# Nanobody variants against ribosomal protein bL17

A binder at this site must cover exposed nonpolar side chains while accommodating the lysines and arginines among them, across a surface of helices, strands and a loop. The target is large ribosomal subunit protein bL17 from the Patescibacteria group, and the binder is a 124-residue nanobody. Nothing here is measured: all structures and outcomes are computed predictions.

Target sequence: MKHLQKGRKFGRIRKVRRSLIRSLLNNFIKAEKMVITEAKAKEIRPLIEKMITRAKKNTVSNRRILAKTFVPKQVKKIFEEIAPRYAERHGGYTRIIKLGRRKTGDTSPMAIIEFIK

Starting nanobody: EVQLVESGGGLVQPGGSLRLSCAASRFTSDDVYFYWVRQAPGKGLEWVSEISYDGSSTKYPDSVKGRFTISRDNAKNTLYLQMNSLRPEDTAVYYCAAVEIVRLLPVYFGPLYRGQGTLVTVSS

Predicted structure:
Amino acid sequence: MKHLQKGRKFGRIRKVRRSLIRSLLNNFIKAEKMVITEAKAKEIRPLIEKMITRAKKNTVSNRRILAKTFVPKQVKKIFEEIAPRYAERHGGYTRIIKLGRRKTGDTSPMAIIEFIK
Amino acid sequence: EVQLVESGGGLVQPGGSLRLSCAASRFTSDDVYFYWVRQAPGKGLEWVSEISYDGSSTKYPDSVKGRFTISRDNAKNTLYLQMNSLRPEDTAVYYCAAVEIVRLLPVYFGPLYRGQGTLVTVSS
């Protein structure tokens, strides 16, 4: 098997995975509560919390950083609605609640990920 | 907008029973899973039960298995939790929750809707 074909296939897998993570992050900001696999919840939680901490400083530089991941509507929501809620909290803006496993064919454990009130 | 309203909470003695109800409004999808979650005083949220969109699959953690039964009546758009053999540690605010599943390969996800809760107190 040629190395070039593996490189292109591997590059597409990475691009698809980054697109999935970006979609999950944007949907989480939109919904503020969602059910997802526990593994993905644990994967996205530190990304969400890092971006919320950054958004506490509402600067052009920080808006540009978030805009690399979030669509304009969600960037606005993060800076104007979500980050102000946690102005006096130092991390721990989200929680994960473990749920039972799904039916056969999808054995991954599920979880709720949500912003803390 | 999706609305969930719980009822049926109250004070009950240990060993007693309660039946919780959750009236649900419209959903945009047929693929809706319901959950009961609870929050004991000073504790985090804990999953209590799950029921699939057609009621064919129910799931419980070991802490309530055999004592609690989740069911749904899709004609009335209502979810139930029958709680038997209640213990003081079952004291909590009980929340009805729903998720409209969106499949985004290789994962499922969906927004969660949760009601305001109903208080269950198990005490002598």

Numbering is sequential along each chain and follows no antibody scheme. CDR1, CDR2 and CDR3 are the nanobody's variable loops. Each variant is made from and compared with the running best, initially the starting nanobody.

Variant 1. Arginine stands in place of Tyr108, a CDR3 residue that rests against target Met110. As modeled, the mutation appears to impair binding severely. No reliable pose emerges, so the new contacts are unknown. Trading an aromatic ring for a positive charge plausibly suits neither the methionine nor the basic surface around it.

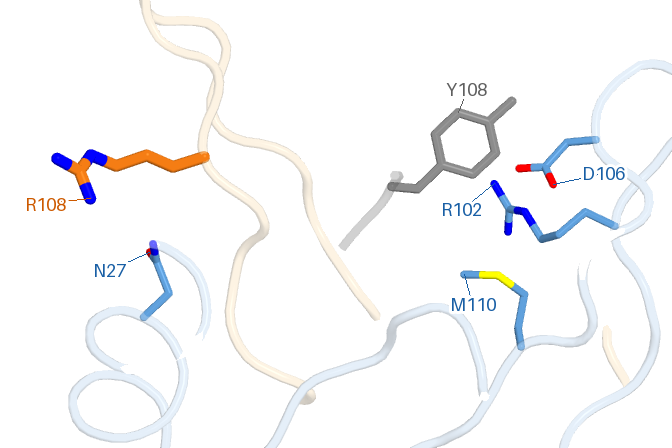
Arginine (orange) in place of binder Tyr108 (gray), overlaid on the earlier pose, with target Asn27, Arg102, Asp106 and Met110 in blue. These views use one predicted model apiece and draw its polar contacts as dashes; only those that persist from model to model count as bonds in the text.

Variant 2. The mutation is asparagine in place of Gly110 in CDR3, whose backbone hydrogen-bonds to that of target Val35. Its predicted effect, relative to the running best, is to reduce binding greatly. The complex cannot be modeled with confidence, but backbones paired so closely may leave no room for a side chain.

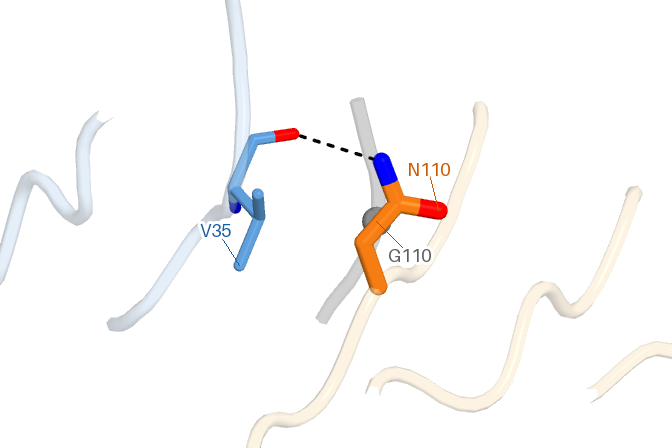
Asparagine in place of binder Gly110, with target Val35.

Variant 3. CDR1 carries threonine in place of Tyr33, which lies against Arg102 in the target's loop. Computed binding strength seems far lower than for the running best. The nanobody's placement becomes uncertain. A short, branched side chain probably cannot replace the broad face that a ring offers to arginine.

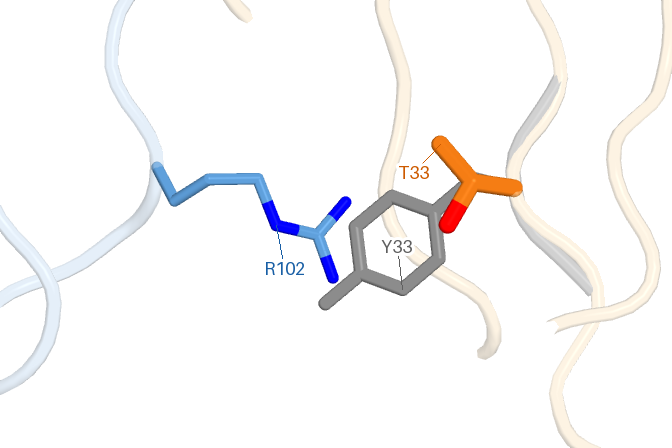
Threonine in place of binder Tyr33, overlaid on the earlier pose, with target Arg102.

Variant 4. Phenylalanine in place of binder Tyr33 keeps the ring that meets target Arg102 and removes only the hydroxyl. The predicted change in binding is a large decrease, again without a dependable pose. Together with threonine, this suggests that the position needs both the ring and the polar group at its tip.

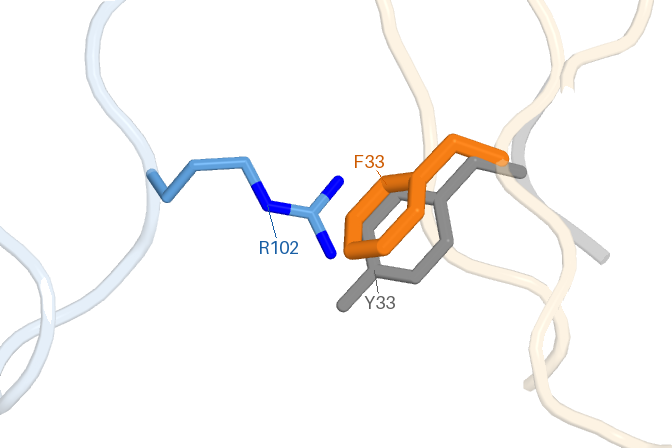
Phenylalanine in place of binder Tyr33, overlaid on the earlier pose, with target Arg102.

Variant 5. This variant has proline in place of Tyr35, a CDR1 residue touching Leu99 on a target strand. In the model, it appears to weaken binding sharply, and no trustworthy arrangement of the chains results. Proline removes both the ring and a backbone hydrogen-bond donor, so lost packing or a disturbed fold could be responsible.

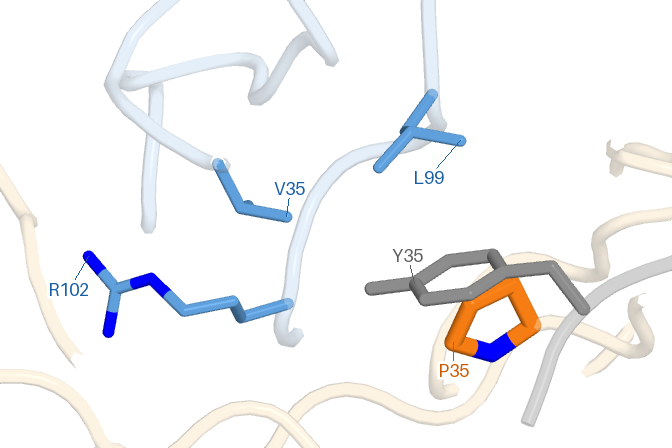
Proline in place of binder Tyr35, with target Val35, Leu99 and Arg102.

Variant 6. Methionine stands in place of Ile101, a CDR3 residue with no consistent target contact. The variant is predicted to improve binding and becomes the running best. The methionine only grazes target Arg102 and Met110, while binder Val107 gains contact with target Leu20 and loses it with Thr37. A flexible, unbranched side chain may let CDR3 settle differently.

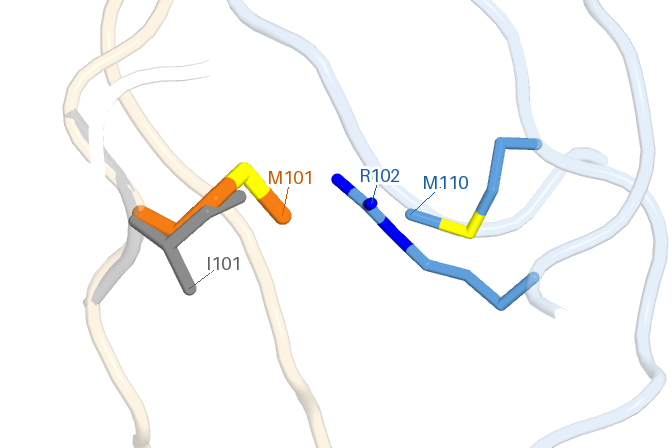
Methionine in place of binder Ile101, with target Arg102 and Met110.

Variant 7. CDR2 carries asparagine in place of Ser52, which does not steadily touch the target. Predicted binding strength seems level with the running best, which is retained. Asparagine also finds no lasting partner, probably explaining why this exchange of small polar residues matters little.

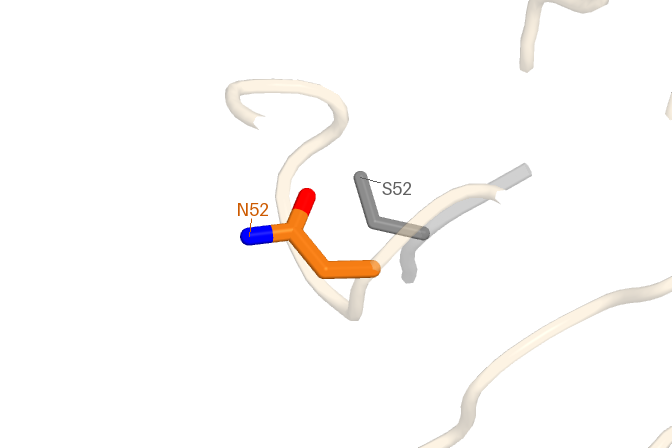
Asparagine in place of binder Ser52, with no target residue near enough to draw.

Variant 8. The mutation is isoleucine in place of Ser56, another CDR2 residue without a regular target contact. Essentially no change in binding is computed, and serine stays. Isoleucine makes no persistent contact either, and added nonpolar surface presumably offers little unless it is buried.

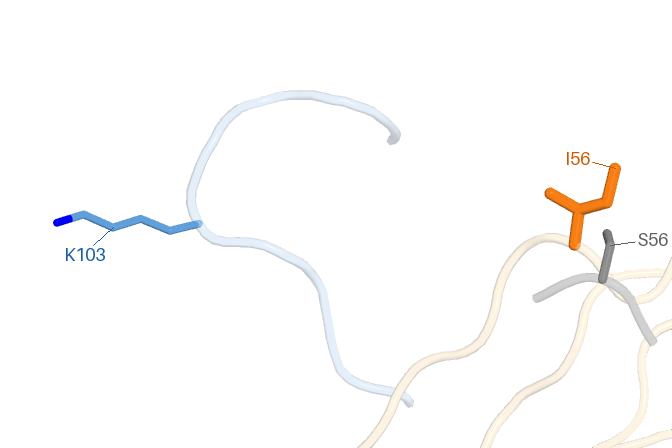
Isoleucine in place of binder Ser56, with target Lys103.

Variant 9. Glycine stands in place of Pro106, a CDR3 residue that brushes Leu20 on a target helix. As modeled, the mutation appears to enhance binding, and it joins Met101 in the running best. Glycine has no steady contact itself, but neighboring Leu105 now lies against target Val16 and Leu20. Releasing proline's backbone constraint likely lets the leucine reach this nonpolar patch.

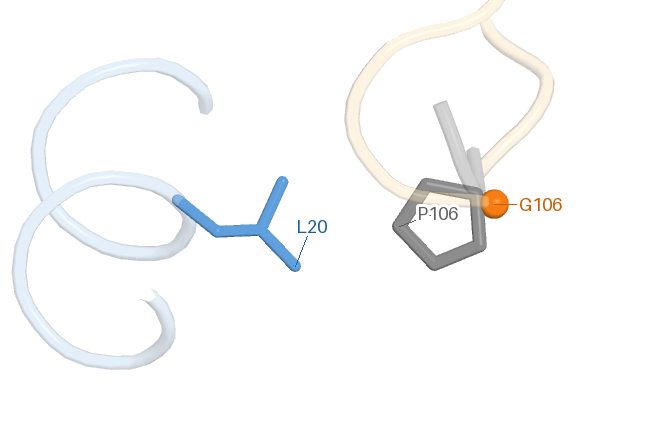
Glycine in place of binder Pro106, with target Leu20.

Variant 10. This variant has methionine in place of binder Gly110, the backbone partner of target Val35. Its expected effect is to reduce binding far below that of the running best, and it yields no credible pose. Polar asparagine and nonpolar methionine fare alike, pointing to a need for glycine's small size or backbone freedom.

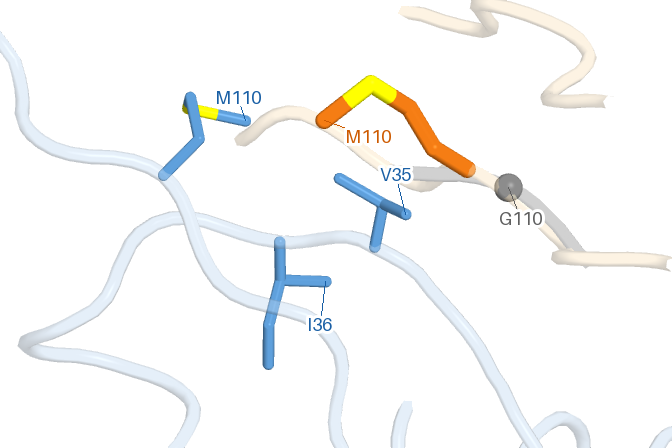
Methionine in place of binder Gly110, with target Val35, Ile36 and Met110.

Variant 11. CDR3 carries tyrosine in place of Phe109, which sits among target Leu24, Asn27, Met34 and Ile36. Modeled binding strength seems about equal to that of the running best, so phenylalanine stays. Tyrosine keeps these contacts except Met34 and hydrogen-bonds to Asn27. Elsewhere, binder Tyr33 gains packing and a hydrogen bond with target Arg102, and binder Lys59 bonds to the backbone of target Arg101. The new bonds may only repay the cost of removing water from polar groups.

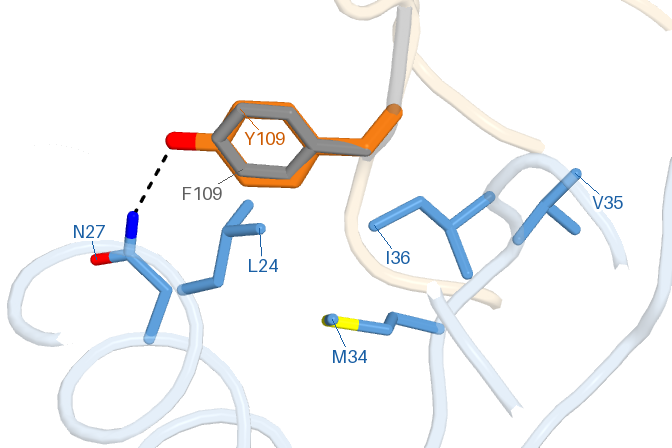
Tyrosine in place of binder Phe109, with target Leu24, Asn27, Met34 and Ile36.

Variant 12. The mutation is tryptophan in place of Leu112 in CDR3, which shares a backbone hydrogen bond with target Lys33 and touches target Lys33, Met34, Val35 and Ile112. The computed change in binding is a large decrease. Tryptophan preserves those contacts, but binder framework residue Arg114 loses its packing against target Lys33 and its salt bridge to target Glu114. The bulky ring may crowd the arginine aside.

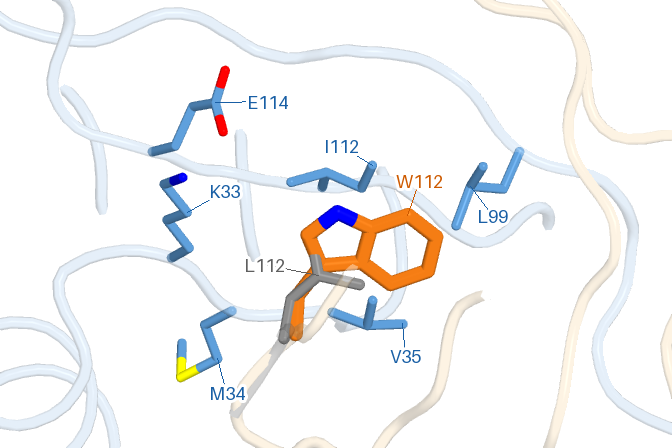
Tryptophan in place of binder Leu112, with target Lys33, Met34, Val35, Ile112 and Glu114.

Variant 13. Histidine stands in place of Leu105, the CDR3 residue now covering target Val16 and Leu20. In the model, this appears to leave binding largely unaffected, and it is not carried forward. Histidine meets the same residues, suggesting that reaching this patch matters more than having a strictly nonpolar side chain.

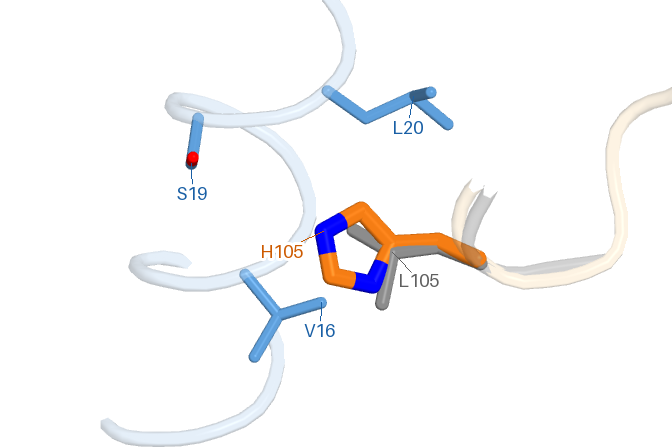
Histidine in place of binder Leu105, with target Val16, Ser19 and Leu20.

Variant 14. CDR3 carries isoleucine in place of Val107, which contacts target Leu20, Ile36 and Lys40. Relative to the running best, the variant does essentially nothing to predicted binding, and valine stays. Its partners are unchanged, so the extra carbon seems to fit without adding useful packing.

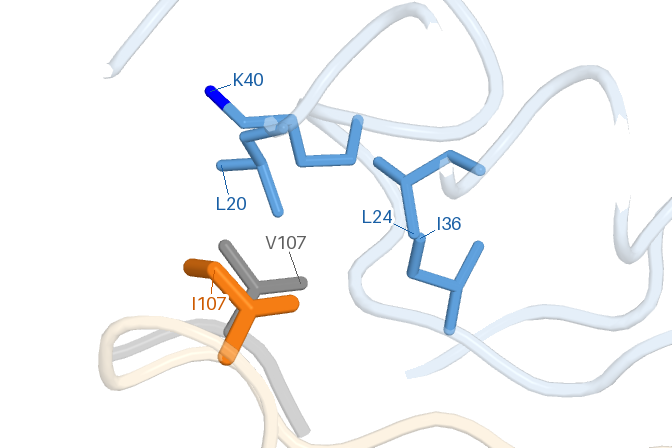
Isoleucine in place of binder Val107, with target Leu20, Leu24, Ile36 and Lys40.

Variant 15. This variant has isoleucine in place of Pro111, a CDR3 residue in light contact with target Ala31, Lys33 and Met34. Predicted binding strength seems much lower than for the running best. The pose is unresolved, and such faint original contacts do not explain the loss. Proline may hold the flanking Gly110 and Leu112 in position for their backbone hydrogen bonds.

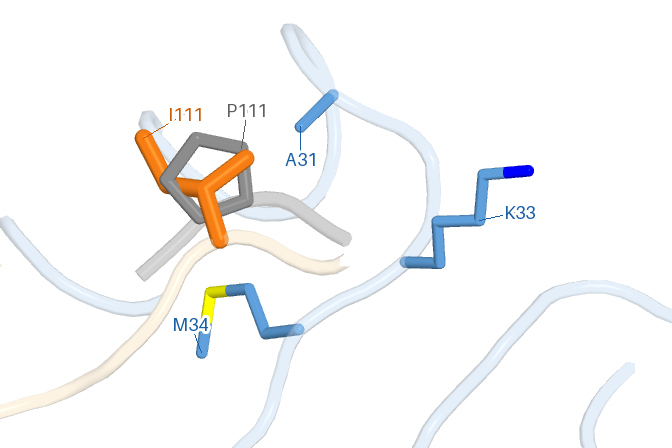
Isoleucine in place of binder Pro111, with target Ala31, Lys33 and Met34.

Variant 16. The mutation is leucine in place of Val99, a CDR3 residue resting on target Val35. The expected change in binding is a steep decrease. No convincing complex is available to inspect, but the longer side chain may overfill the space beside the target strand.

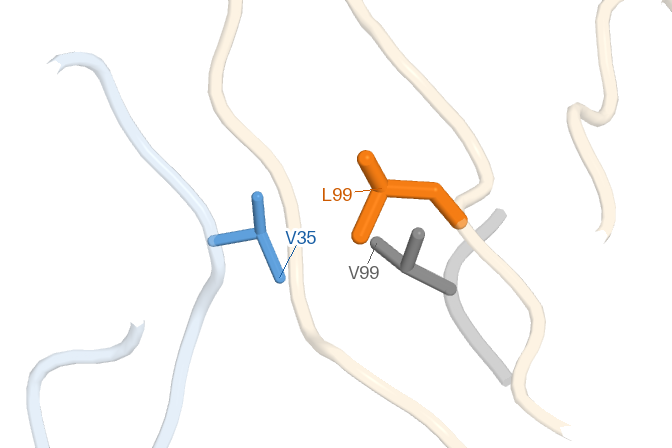
Leucine in place of binder Val99, with target Val35.

Variant 17. Tyrosine stands in place of Leu104, which touches target Leu20 from CDR3. As modeled, it appears to leave binding about the same, and leucine is kept. Tyrosine contacts target Leu20 and Ser23 and hydrogen-bonds to Ser19. Binder Lys59 also gains packing against target Arg101 and hydrogen bonds to the backbones of Arg101 and Arg102. The contacts do not explain why these additions bring no benefit.

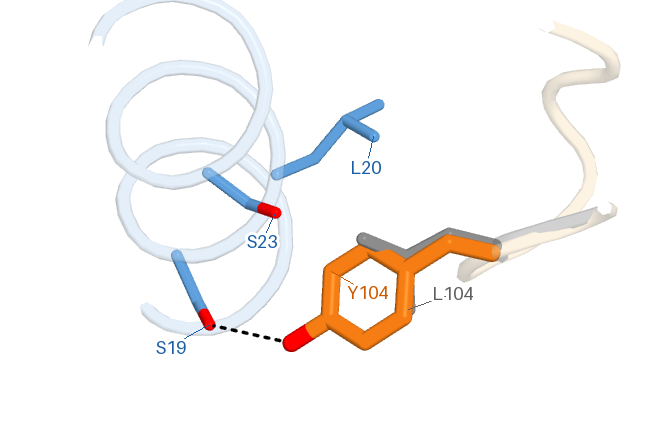
Tyrosine in place of binder Leu104, with target Ser19, Leu20 and Ser23.

Variant 18. Alanine in place of binder Val99 shortens a side chain that meets target Val35. The predicted change in binding is an increase, making this the running best. Alanine still touches Val35, while binder framework residue Leu45 gains contact with target Arg95 and binder Lys59 hydrogen-bonds to the backbone of target Arg101. Given the result with leucine, a smaller residue probably lets the surfaces seat more closely.

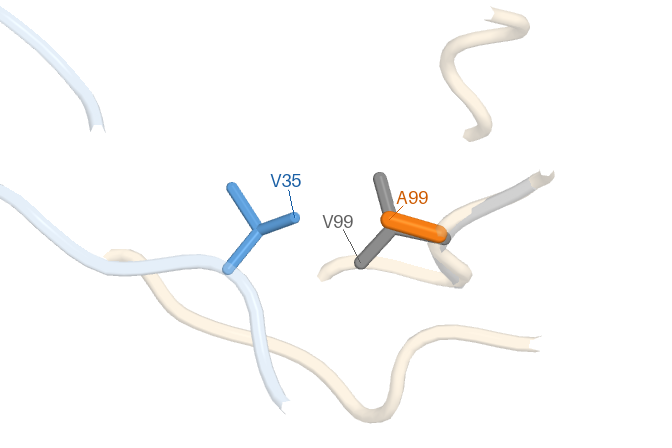
Alanine in place of binder Val99, with target Val35.

The best design overall is variant 18, which combines alanine in place of Val99, methionine in place of Ile101 and glycine in place of Pro106. Its predicted binding is far better than that of the starting nanobody, and its interface is modeled with confidence. In this complex, binder Met101 lies against target Val35, and binder Glu50 forms a salt bridge with target Arg102.

Final nanobody: EVQLVESGGGLVQPGGSLRLSCAASRFTSDDVYFYWVRQAPGKGLEWVSEISYDGSSTKYPDSVKGRFTISRDNAKNTLYLQMNSLRPEDTAVYYCAAAEMVRLLGVYFGPLYRGQGTLVTVSS

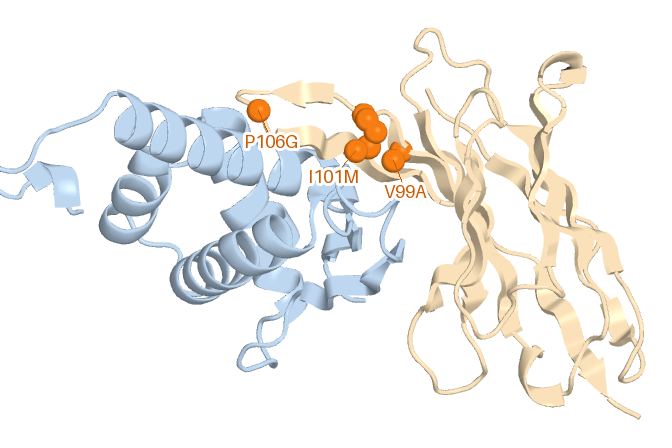
The whole final complex, with the target in pale blue, the binder in pale orange and side chains that differ from the start as orange spheres.

For this target, the predictions favor a binder whose CDR3 backbone pairs with the target strand from Lys33 to Val35. That segment of the binder does best with glycine at 110, proline at 111 and leucine rather than tryptophan at 112, with Arg114 free to reach target Glu114. Binder tyrosines at 33, 35 and 108 are preferred to every replacement tested, although the last two are compared only with drastic ones. Either phenylalanine or tyrosine serves at 109. Framework Leu45 and Trp47 cover the target strand from Arg95 to Gly100, but their preferences are untested.

Elsewhere in CDR3, the predictions favor a small side chain at 99, flexible methionine at 101 and glycine at 106, which seems to help binder residue 105 reach target Val16 and Leu20. Binder positions 52, 56, 104, 105 and 107 accept the mutations tested without benefit. The main changes to avoid are added bulk at binder positions 99, 110 and 112 and loss of Pro111 or those tyrosines. Close fit appears to count for more on this surface than additional side-chain hydrogen bonds.